Substitutions in an antibody Fv modelled against an ArnR1-like protein

The target was an ArnR1-like winged helix-turn-helix domain-containing protein from Nitrosopumilus.

Target sequence (residues cited without a prefix): MYERSKHPRKGKYLNYEKIILEFLIKQEDDVTAVTIRIHTKISKSSFYEVLGRLRYYGYVDWIGEPQDWTSFVGITQKGKNYLKKFLLG

Starting Fv (heavy chain H: and light chain L:, each numbered sequentially): VH: EVQLLESGGGLVQPGGSLRLSCAASGLTVSTNPMTWVRQAPGKGLEWVSGISIEEGKTYYADSVKGRFTISRDNSKNTLYLQMNSLRAEDTAVYYCAKLSNPSLHIEYWGQGTLVTVSS VL: DIQMTQSPSSLSASVGDRVTITCRSSQGISKYLAWYQQKPEKAPQSLIYAASRLQSGVPSRFSGSGSGTDFTLTISNLQPEDFATYYCQQVHSTSFTFGGGTKVEIK

All structures and binding changes were computed by a predictive model, and none was measured.

1. H:Pro102Leu altered CDR-H3 of the starting design, which the model could not place reliably on the target, so the proline had no assignable contacts. Due to this substitution, the predicted interaction was undermined. The placement remained uncertain, leaving no structural explanation, and the proline was kept.

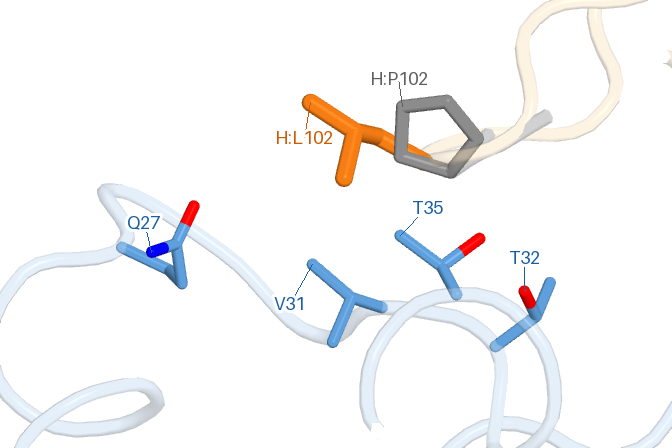
H:Pro102Leu near Gln27, Val31, Thr32 and Thr35, with the old side chain in gray, the new one in orange and target residues in blue. Each close-up shows one of several predicted models, with close polar atoms joined by dashes; the discussion ignores those that don't recur across predictions.

2. H:Pro102Ala put a small side chain at the same position. What it did to predicted binding was leave it about as it was. The alanine did settle against Val31 and formed a main-chain hydrogen bond with Thr32. Removing proline frees a backbone NH, which may have allowed this pairing, but the variant offered no clear advantage and was not kept.

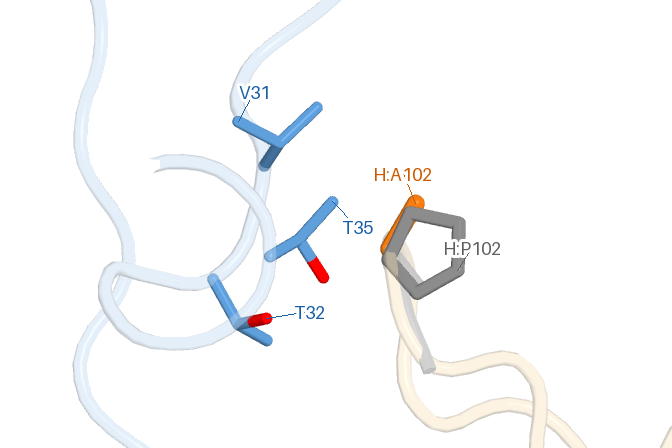
H:Pro102Ala with target residues Val31, Thr32 and Thr35.

3. H:Ser103Asn changed the next CDR-H3 residue, whose contacts were likewise unknown. The predicted outcome, compared with the starting design, was a loss. The larger polar side chain yielded no dependable model of the complex, so the cause could not be traced, and the serine stayed.

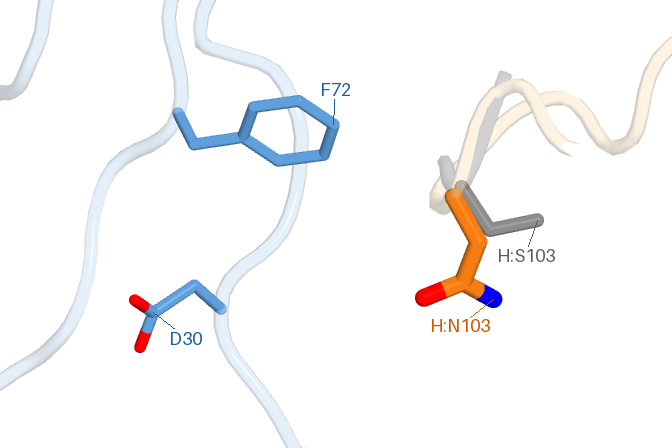
H:Ser103Asn with target residues Asp30 and Phe72.

4. H:Pro33Lys + H:Gly50Leu introduced larger side chains into CDR-H1 and CDR-H2, at positions with no established contacts. The change seemed to hurt predicted binding. The binding mode was still unresolved and the two effects could not be separated, so neither substitution was retained.

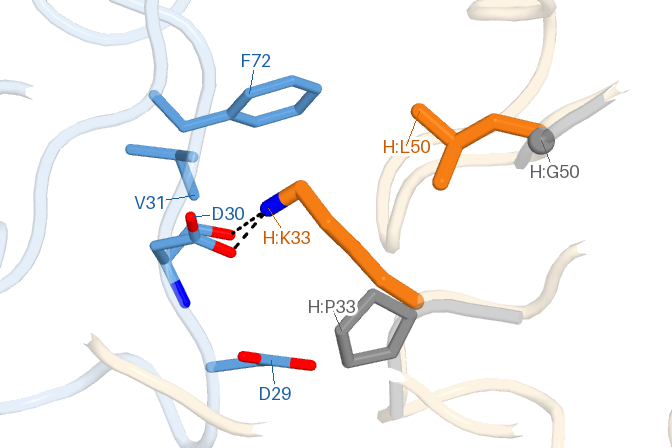
H:Pro33Lys + H:Gly50Leu near Asp29, Asp30, Val31 and Phe72, with the old binder superimposed on the new pose.

5. H:Leu104Phe exchanged an aliphatic CDR-H3 residue, as yet without known partners, for an aromatic one. The model suggested that this hindered recognition of the target. The Fv again lacked a trustworthy position from which to infer a reason, and the starting design remained the best so far.

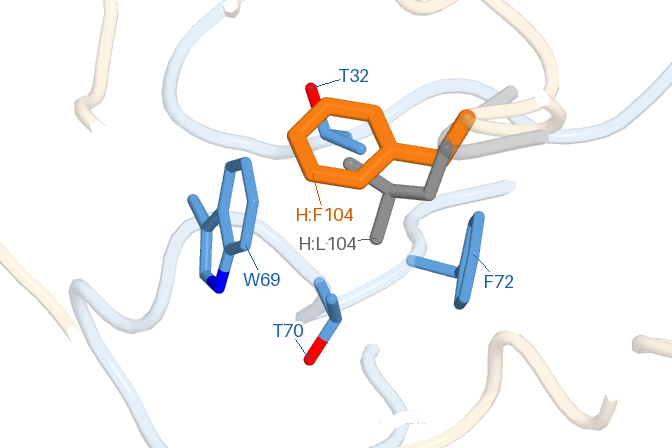
H:Leu104Phe with target residues Thr32, Trp69, Thr70 and Phe72.

6. H:Pro102Lys replaced the CDR-H3 proline, still without defined contacts, with a long, positively charged residue. Due to this substitution, the predicted interaction was greatly reinforced. Like alanine, the lysine lay against Val31 and paired with the Thr32 backbone, but it also hydrogen-bonded to Gln27. Since neither alanine nor leucine had helped, the benefit probably came from a flexible side chain whose polar tip could reach along this target loop. The variant became the best design so far.

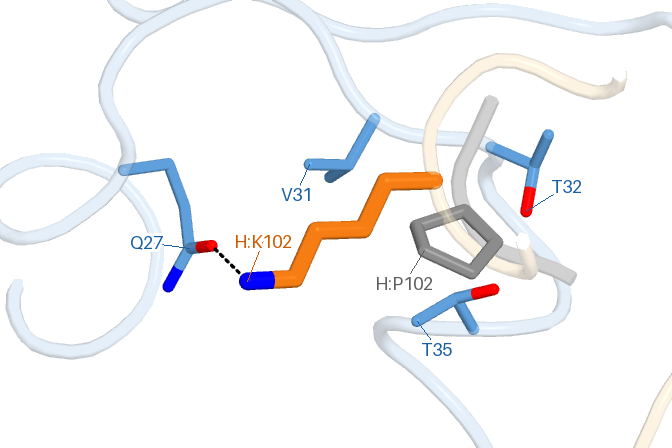
H:Pro102Lys with target residues Gln27, Val31, Thr32 and Thr35.

7. H:Tyr59Val + L:Val91Ile changed a CDR-H2 tyrosine that rested on Trp69 and a CDR-L3 valine that grazed Thr70 and Phe72. What the pair did to predicted binding was weaken it severely. H:Val59 still met Trp69, and L:Ile91 only brushed Phe72. Trp69 gained contact with H:Leu104 but lost its packing with H:Pro33 and its hydrogen bond with L:Thr94. The pocket around the tryptophan may have been distorted, though neither substitution could be singled out. Both were discarded.

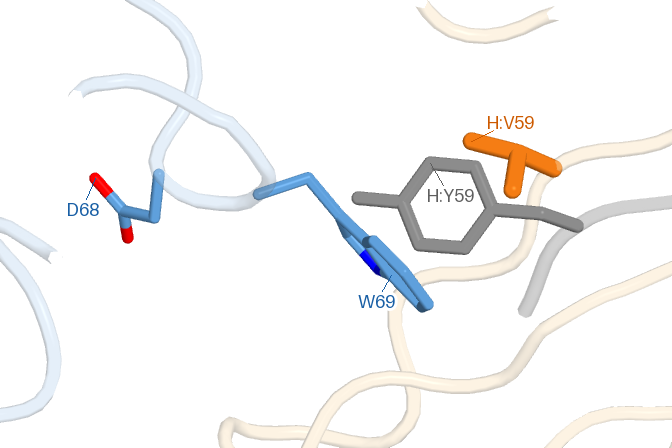
H:Tyr59Val with target residues Asp68 and Trp69.

8. L:Ser93Leu enlarged a CDR-L3 residue that made only glancing contact with Thr70. The predicted outcome, relative to the best design so far, was a large loss. Leucine engaged Thr70 no more closely. L:His92 gained a backbone hydrogen bond to Thr70, while L:Thr94 lost its bond to Trp69, suggesting that the added bulk shifted the loop unfavorably. The serine was kept.

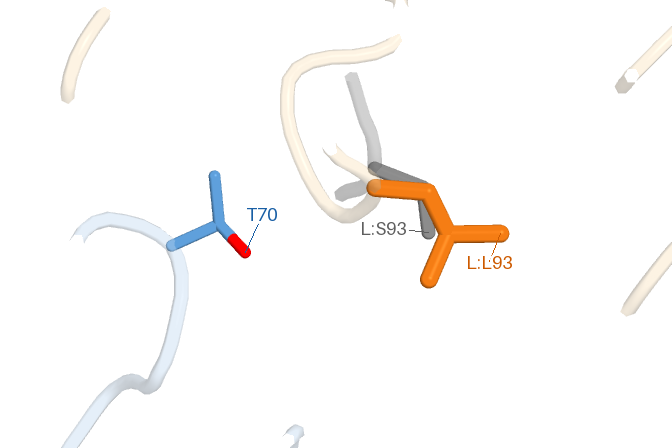
L:Ser93Leu with target residue Thr70.

9. L:Ser30Arg lengthened a CDR-L1 residue that just reached Ile63. The change seemed to help predicted binding. The arginine packed against Ile63 and formed a salt bridge with Asp61, both in a target strand, and H:Lys57 gained a hydrogen bond to the Gln67 backbone. A longer side chain probably covered a surface that serine had left largely unused. This substitution joined H:Pro102Lys in the best design so far.

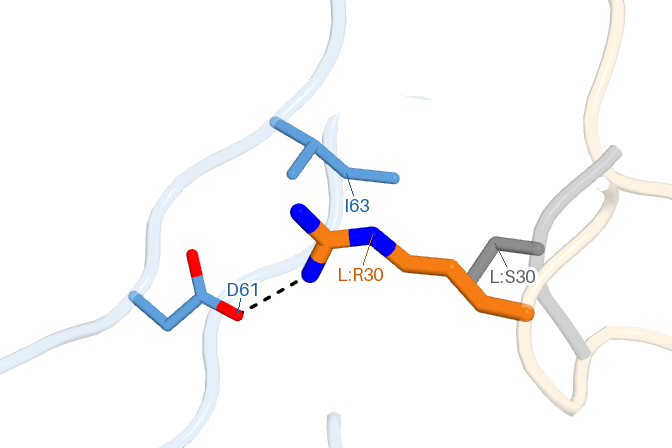
L:Ser30Arg with target residues Asp61 and Ile63.

10. H:Ser52Glu + H:Asn101Gln altered a CDR-H2 serine lying against Trp69 and a CDR-H3 asparagine that made backbone hydrogen bonds with Thr32 and Thr35. The model suggested that the pair enhanced recognition of the target. H:Gln101 kept those bonds, added another to Thr32 and packed on the helical residues Val34 and Thr35. H:Glu52 stayed against Trp69 and bonded to its backbone, despite lying near the like charge of Asp68. Elsewhere, H:Glu55 gained a salt bridge with Lys44, and the H:Lys57 bond to Gln67 disappeared. Greater reach at either position could have contributed, and both substitutions were carried forward.

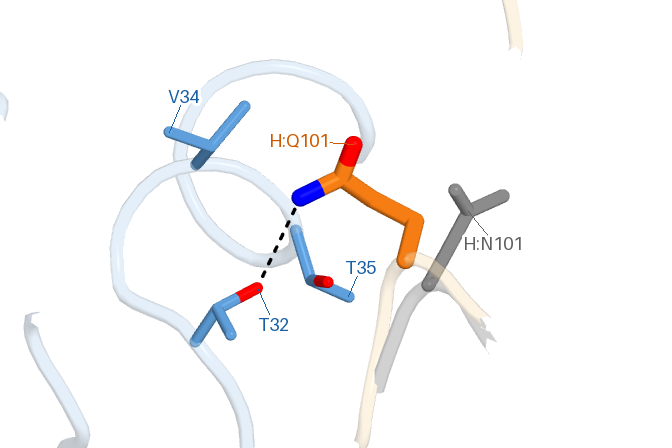
H:Asn101Gln with target residues Thr32, Val34 and Thr35.

11. H:Glu52Asp shortened the acidic residue that sat near Asp68, packed on Trp69 and bonded to its backbone. With this substitution, the predicted interaction was essentially undisturbed. Aspartate retained only the packing, while H:Tyr59 gained a hydrogen bond to Asp68. The bond to the Trp69 backbone thus appeared dispensable, perhaps because the new bond and reduced charge repulsion offset its loss. The glutamate was kept.

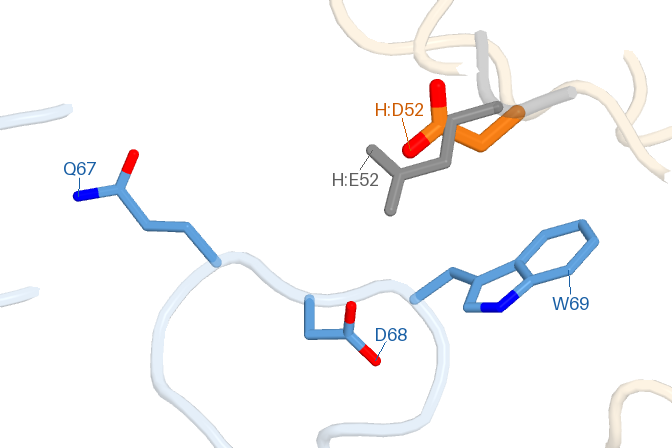
H:Glu52Asp with target residues Gln67, Asp68 and Trp69.

12. L:Val91Thr placed a hydroxyl on the CDR-L3 residue at the fringe of Thr70 and Phe72. What it did to predicted binding was weaken it sharply. Threonine only skimmed Phe72, and H:Glu52 moved away from Asp68 and lost its bond to Trp69, while H:Glu54 met Ile38 and H:Leu104 met Trp69. These changes did not readily explain so large a drop. The valine, which was retained, may support the neighboring loops through its exact size and nonpolar character.

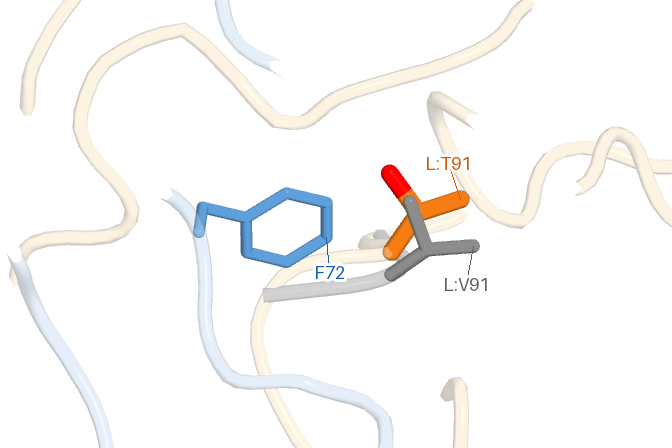
L:Val91Thr with target residue Phe72.

13. H:Lys102Thr + H:Leu104Trp changed two CDR-H3 residues. The lysine had been bonded to Gln27, Thr32 and Thr35 and packed on Val31 and Thr35, while the leucine lay against Thr32, Thr70 and Phe72. The predicted outcome, against the best design so far, was a heavy loss. The model could no longer position the Fv with confidence. Threonine may have been too short, tryptophan too bulky, or both, and the variant was set aside.

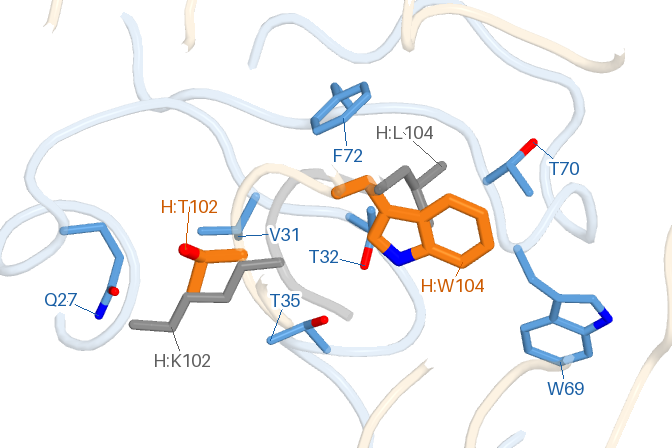
H:Lys102Thr + H:Leu104Trp with target residues Gln27, Val31, Thr32, Thr35, Trp69, Thr70 and Phe72.

14. H:Glu52Ile put a branched hydrocarbon in place of the glutamate that lay beside Asp68 and both packed on and bonded to Trp69. The change seemed to hurt predicted binding badly. Isoleucine kept only the packing, and L:Thr94 lost its bond to Trp69, although L:Arg53 gained a salt bridge with Glu28. Aspartate had been tolerated without the backbone bond, so the likelier cause was a bulky, nonpolar branch disturbing the seating of Trp69. The glutamate stayed.

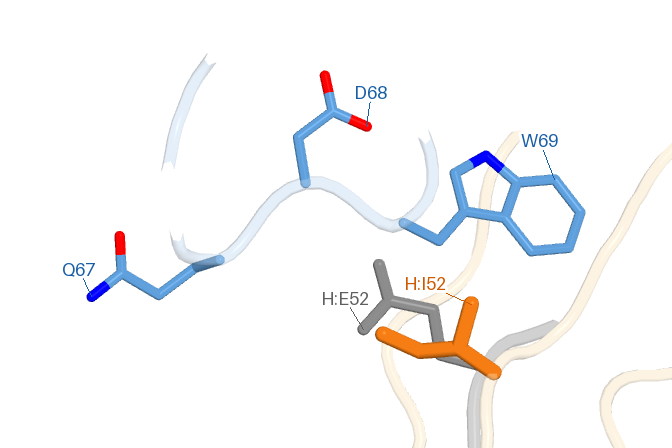
H:Glu52Ile with target residues Gln67, Asp68 and Trp69.

15. H:Leu99Asp + L:Tyr32Phe altered a CDR-H3 leucine that packed on Trp69 and a CDR-L1 tyrosine that hydrogen-bonded to Asp30 and lay against Asp30, Ile63 and Phe72. The model suggested that the pair strongly hindered recognition of the target. H:Asp99 made no stable contact, and L:Phe32 lost both the hydrogen bond and Ile63. L:Arg30 switched from Asp61 to Asp30, and H:Glu52 lost its bond to Trp69. New contacts from H:Leu104 to Trp69 and from L:Arg53 to Glu28 did not compensate. A charge beside the tryptophan ring and the missing tyrosine hydroxyl were both plausible causes, and neither substitution was kept.

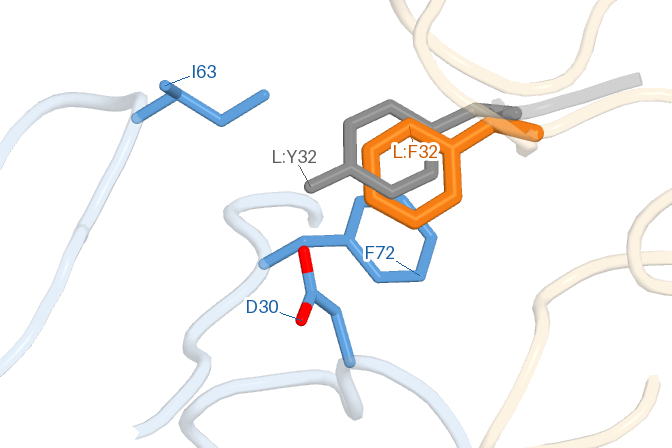
L:Tyr32Phe with target residues Asp30, Ile63 and Phe72.

16. H:Lys102His placed a ring where the lysine had spanned Gln27, Val31, Thr32 and Thr35. Due to this substitution, the predicted interaction was undermined. Histidine preserved the Gln27 hydrogen bond and Val31 packing but lost the contacts with Thr32 and Thr35. H:Glu54 met Ile38, and the L:Thr94 bond to Trp69 gave way to simple packing. Reaching Gln27 therefore seemed insufficient, and lysine, which was retained, probably succeeded by doing so while leaving the backbone pairing intact.

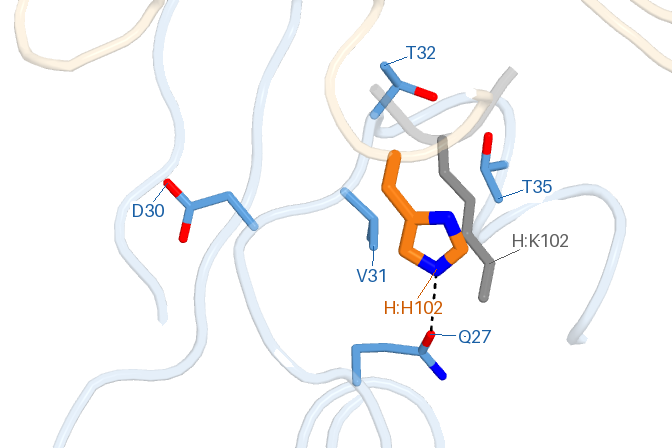
H:Lys102His with target residues Gln27, Asp30, Val31, Thr32 and Thr35.

17. L:Arg30His replaced the arginine that bridged to Asp61 and rested on Ile63. What it did to predicted binding was leave it nearly unchanged. Histidine kept the Ile63 packing without the salt bridge. H:Tyr59 gained a hydrogen bond to Trp69, H:Leu104 met Trp69 and L:Lys31 met Asp30, while H:Glu52 lost its bond to Trp69 and L:Arg53 its packing on Glu28. Covering Ile63 may thus have mattered more than the charge pair, although these rearrangements blurred the comparison. The arginine was kept.

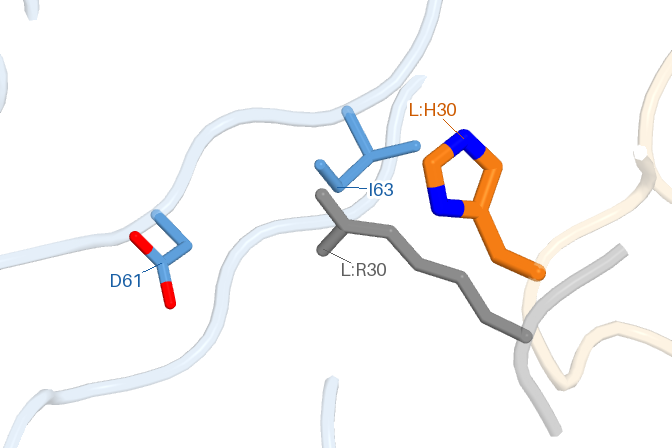
L:Arg30His with target residues Asp61 and Ile63.

18. L:Arg30Ser + L:Tyr32Met restored the original serine in place of the arginine contacting Asp61 and Ile63, and replaced the tyrosine contacting Asp30, Ile63 and Phe72. The predicted outcome, compared with the best design so far, was a large loss. L:Ser30 only grazed Asp30, and L:Met32 packed on Phe72 alone. H:Glu52 and L:Thr94 both lost their bonds to Trp69, while L:Ala50 met Asp29 and L:Arg53 bridged to Glu28. CDR-L1 had apparently released the target strand, with the share of each substitution unresolved, and the variant was discarded.

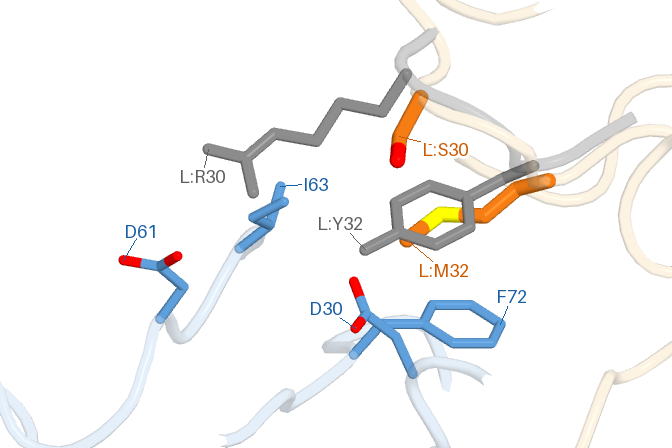
L:Arg30Ser + L:Tyr32Met with target residues Asp30, Asp61, Ile63 and Phe72.

The best design overall was variant 10, carrying H:Ser52Glu + H:Asn101Gln + H:Pro102Lys + L:Ser30Arg. Its interface was modelled with confidence, and its predicted binding was far better than that of the starting design.

Final sequence: VH: EVQLLESGGGLVQPGGSLRLSCAASGLTVSTNPMTWVRQAPGKGLEWVSGIEIEEGKTYYADSVKGRFTISRDNSKNTLYLQMNSLRAEDTAVYYCAKLSQKSLHIEYWGQGTLVTVSS VL: DIQMTQSPSSLSASVGDRVTITCRSSQGIRKYLAWYQQKPEKAPQSLIYAASRLQSGVPSRFSGSGSGTDFTLTISNLQPEDFATYYCQQVHSTSFTFGGGTKVEIK

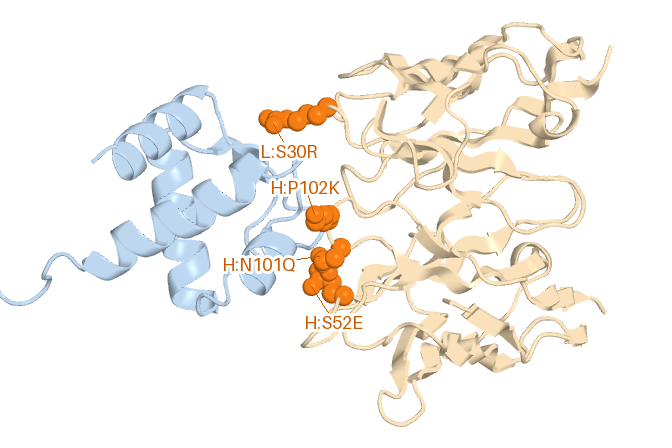
The final complex, with the target in pale blue, the binder in pale orange and the side chains that differ from the start as orange spheres.

The predictions favored a CDR-H3 that paired with the target backbone at Thr32 and carried long, flexible, polar side chains. Lysine at H:102, reaching Gln27 across Val31, gave the largest single benefit, and glutamine at H:101, adopted together with H:Glu52, covered Val34 and Thr35. H:Leu104 lay against Thr32, Thr70 and Phe72, and neither variant with an aromatic residue there fared well.

They also favored an undisturbed pocket for Trp69, lined by H:Pro33, H:Tyr59, H:Leu99 and L:Phe96, with glutamate or aspartate at H:52 and a hydrogen bond from L:Thr94. Every variant reported to lose that bond had weaker predicted binding. In CDR-L1, the preferred arrangement was arginine or histidine at L:30 to cover Ile63, with tyrosine at L:32 to bond to Asp30 and pack on Phe72. H:Ile53 on Val34 and Ile38, and salt bridges from H:Glu54 to Arg37, H:Glu55 to Lys44 and L:Arg53 to Asp29, completed the modelled interface but were not tested by substitution.

The predictions argued against proline or leucine at H:102, a branched hydrophobic residue at H:52, added bulk at L:93 and a polar residue at L:91. The last two positions hardly contacted the target, yet changes there were predicted to be very costly.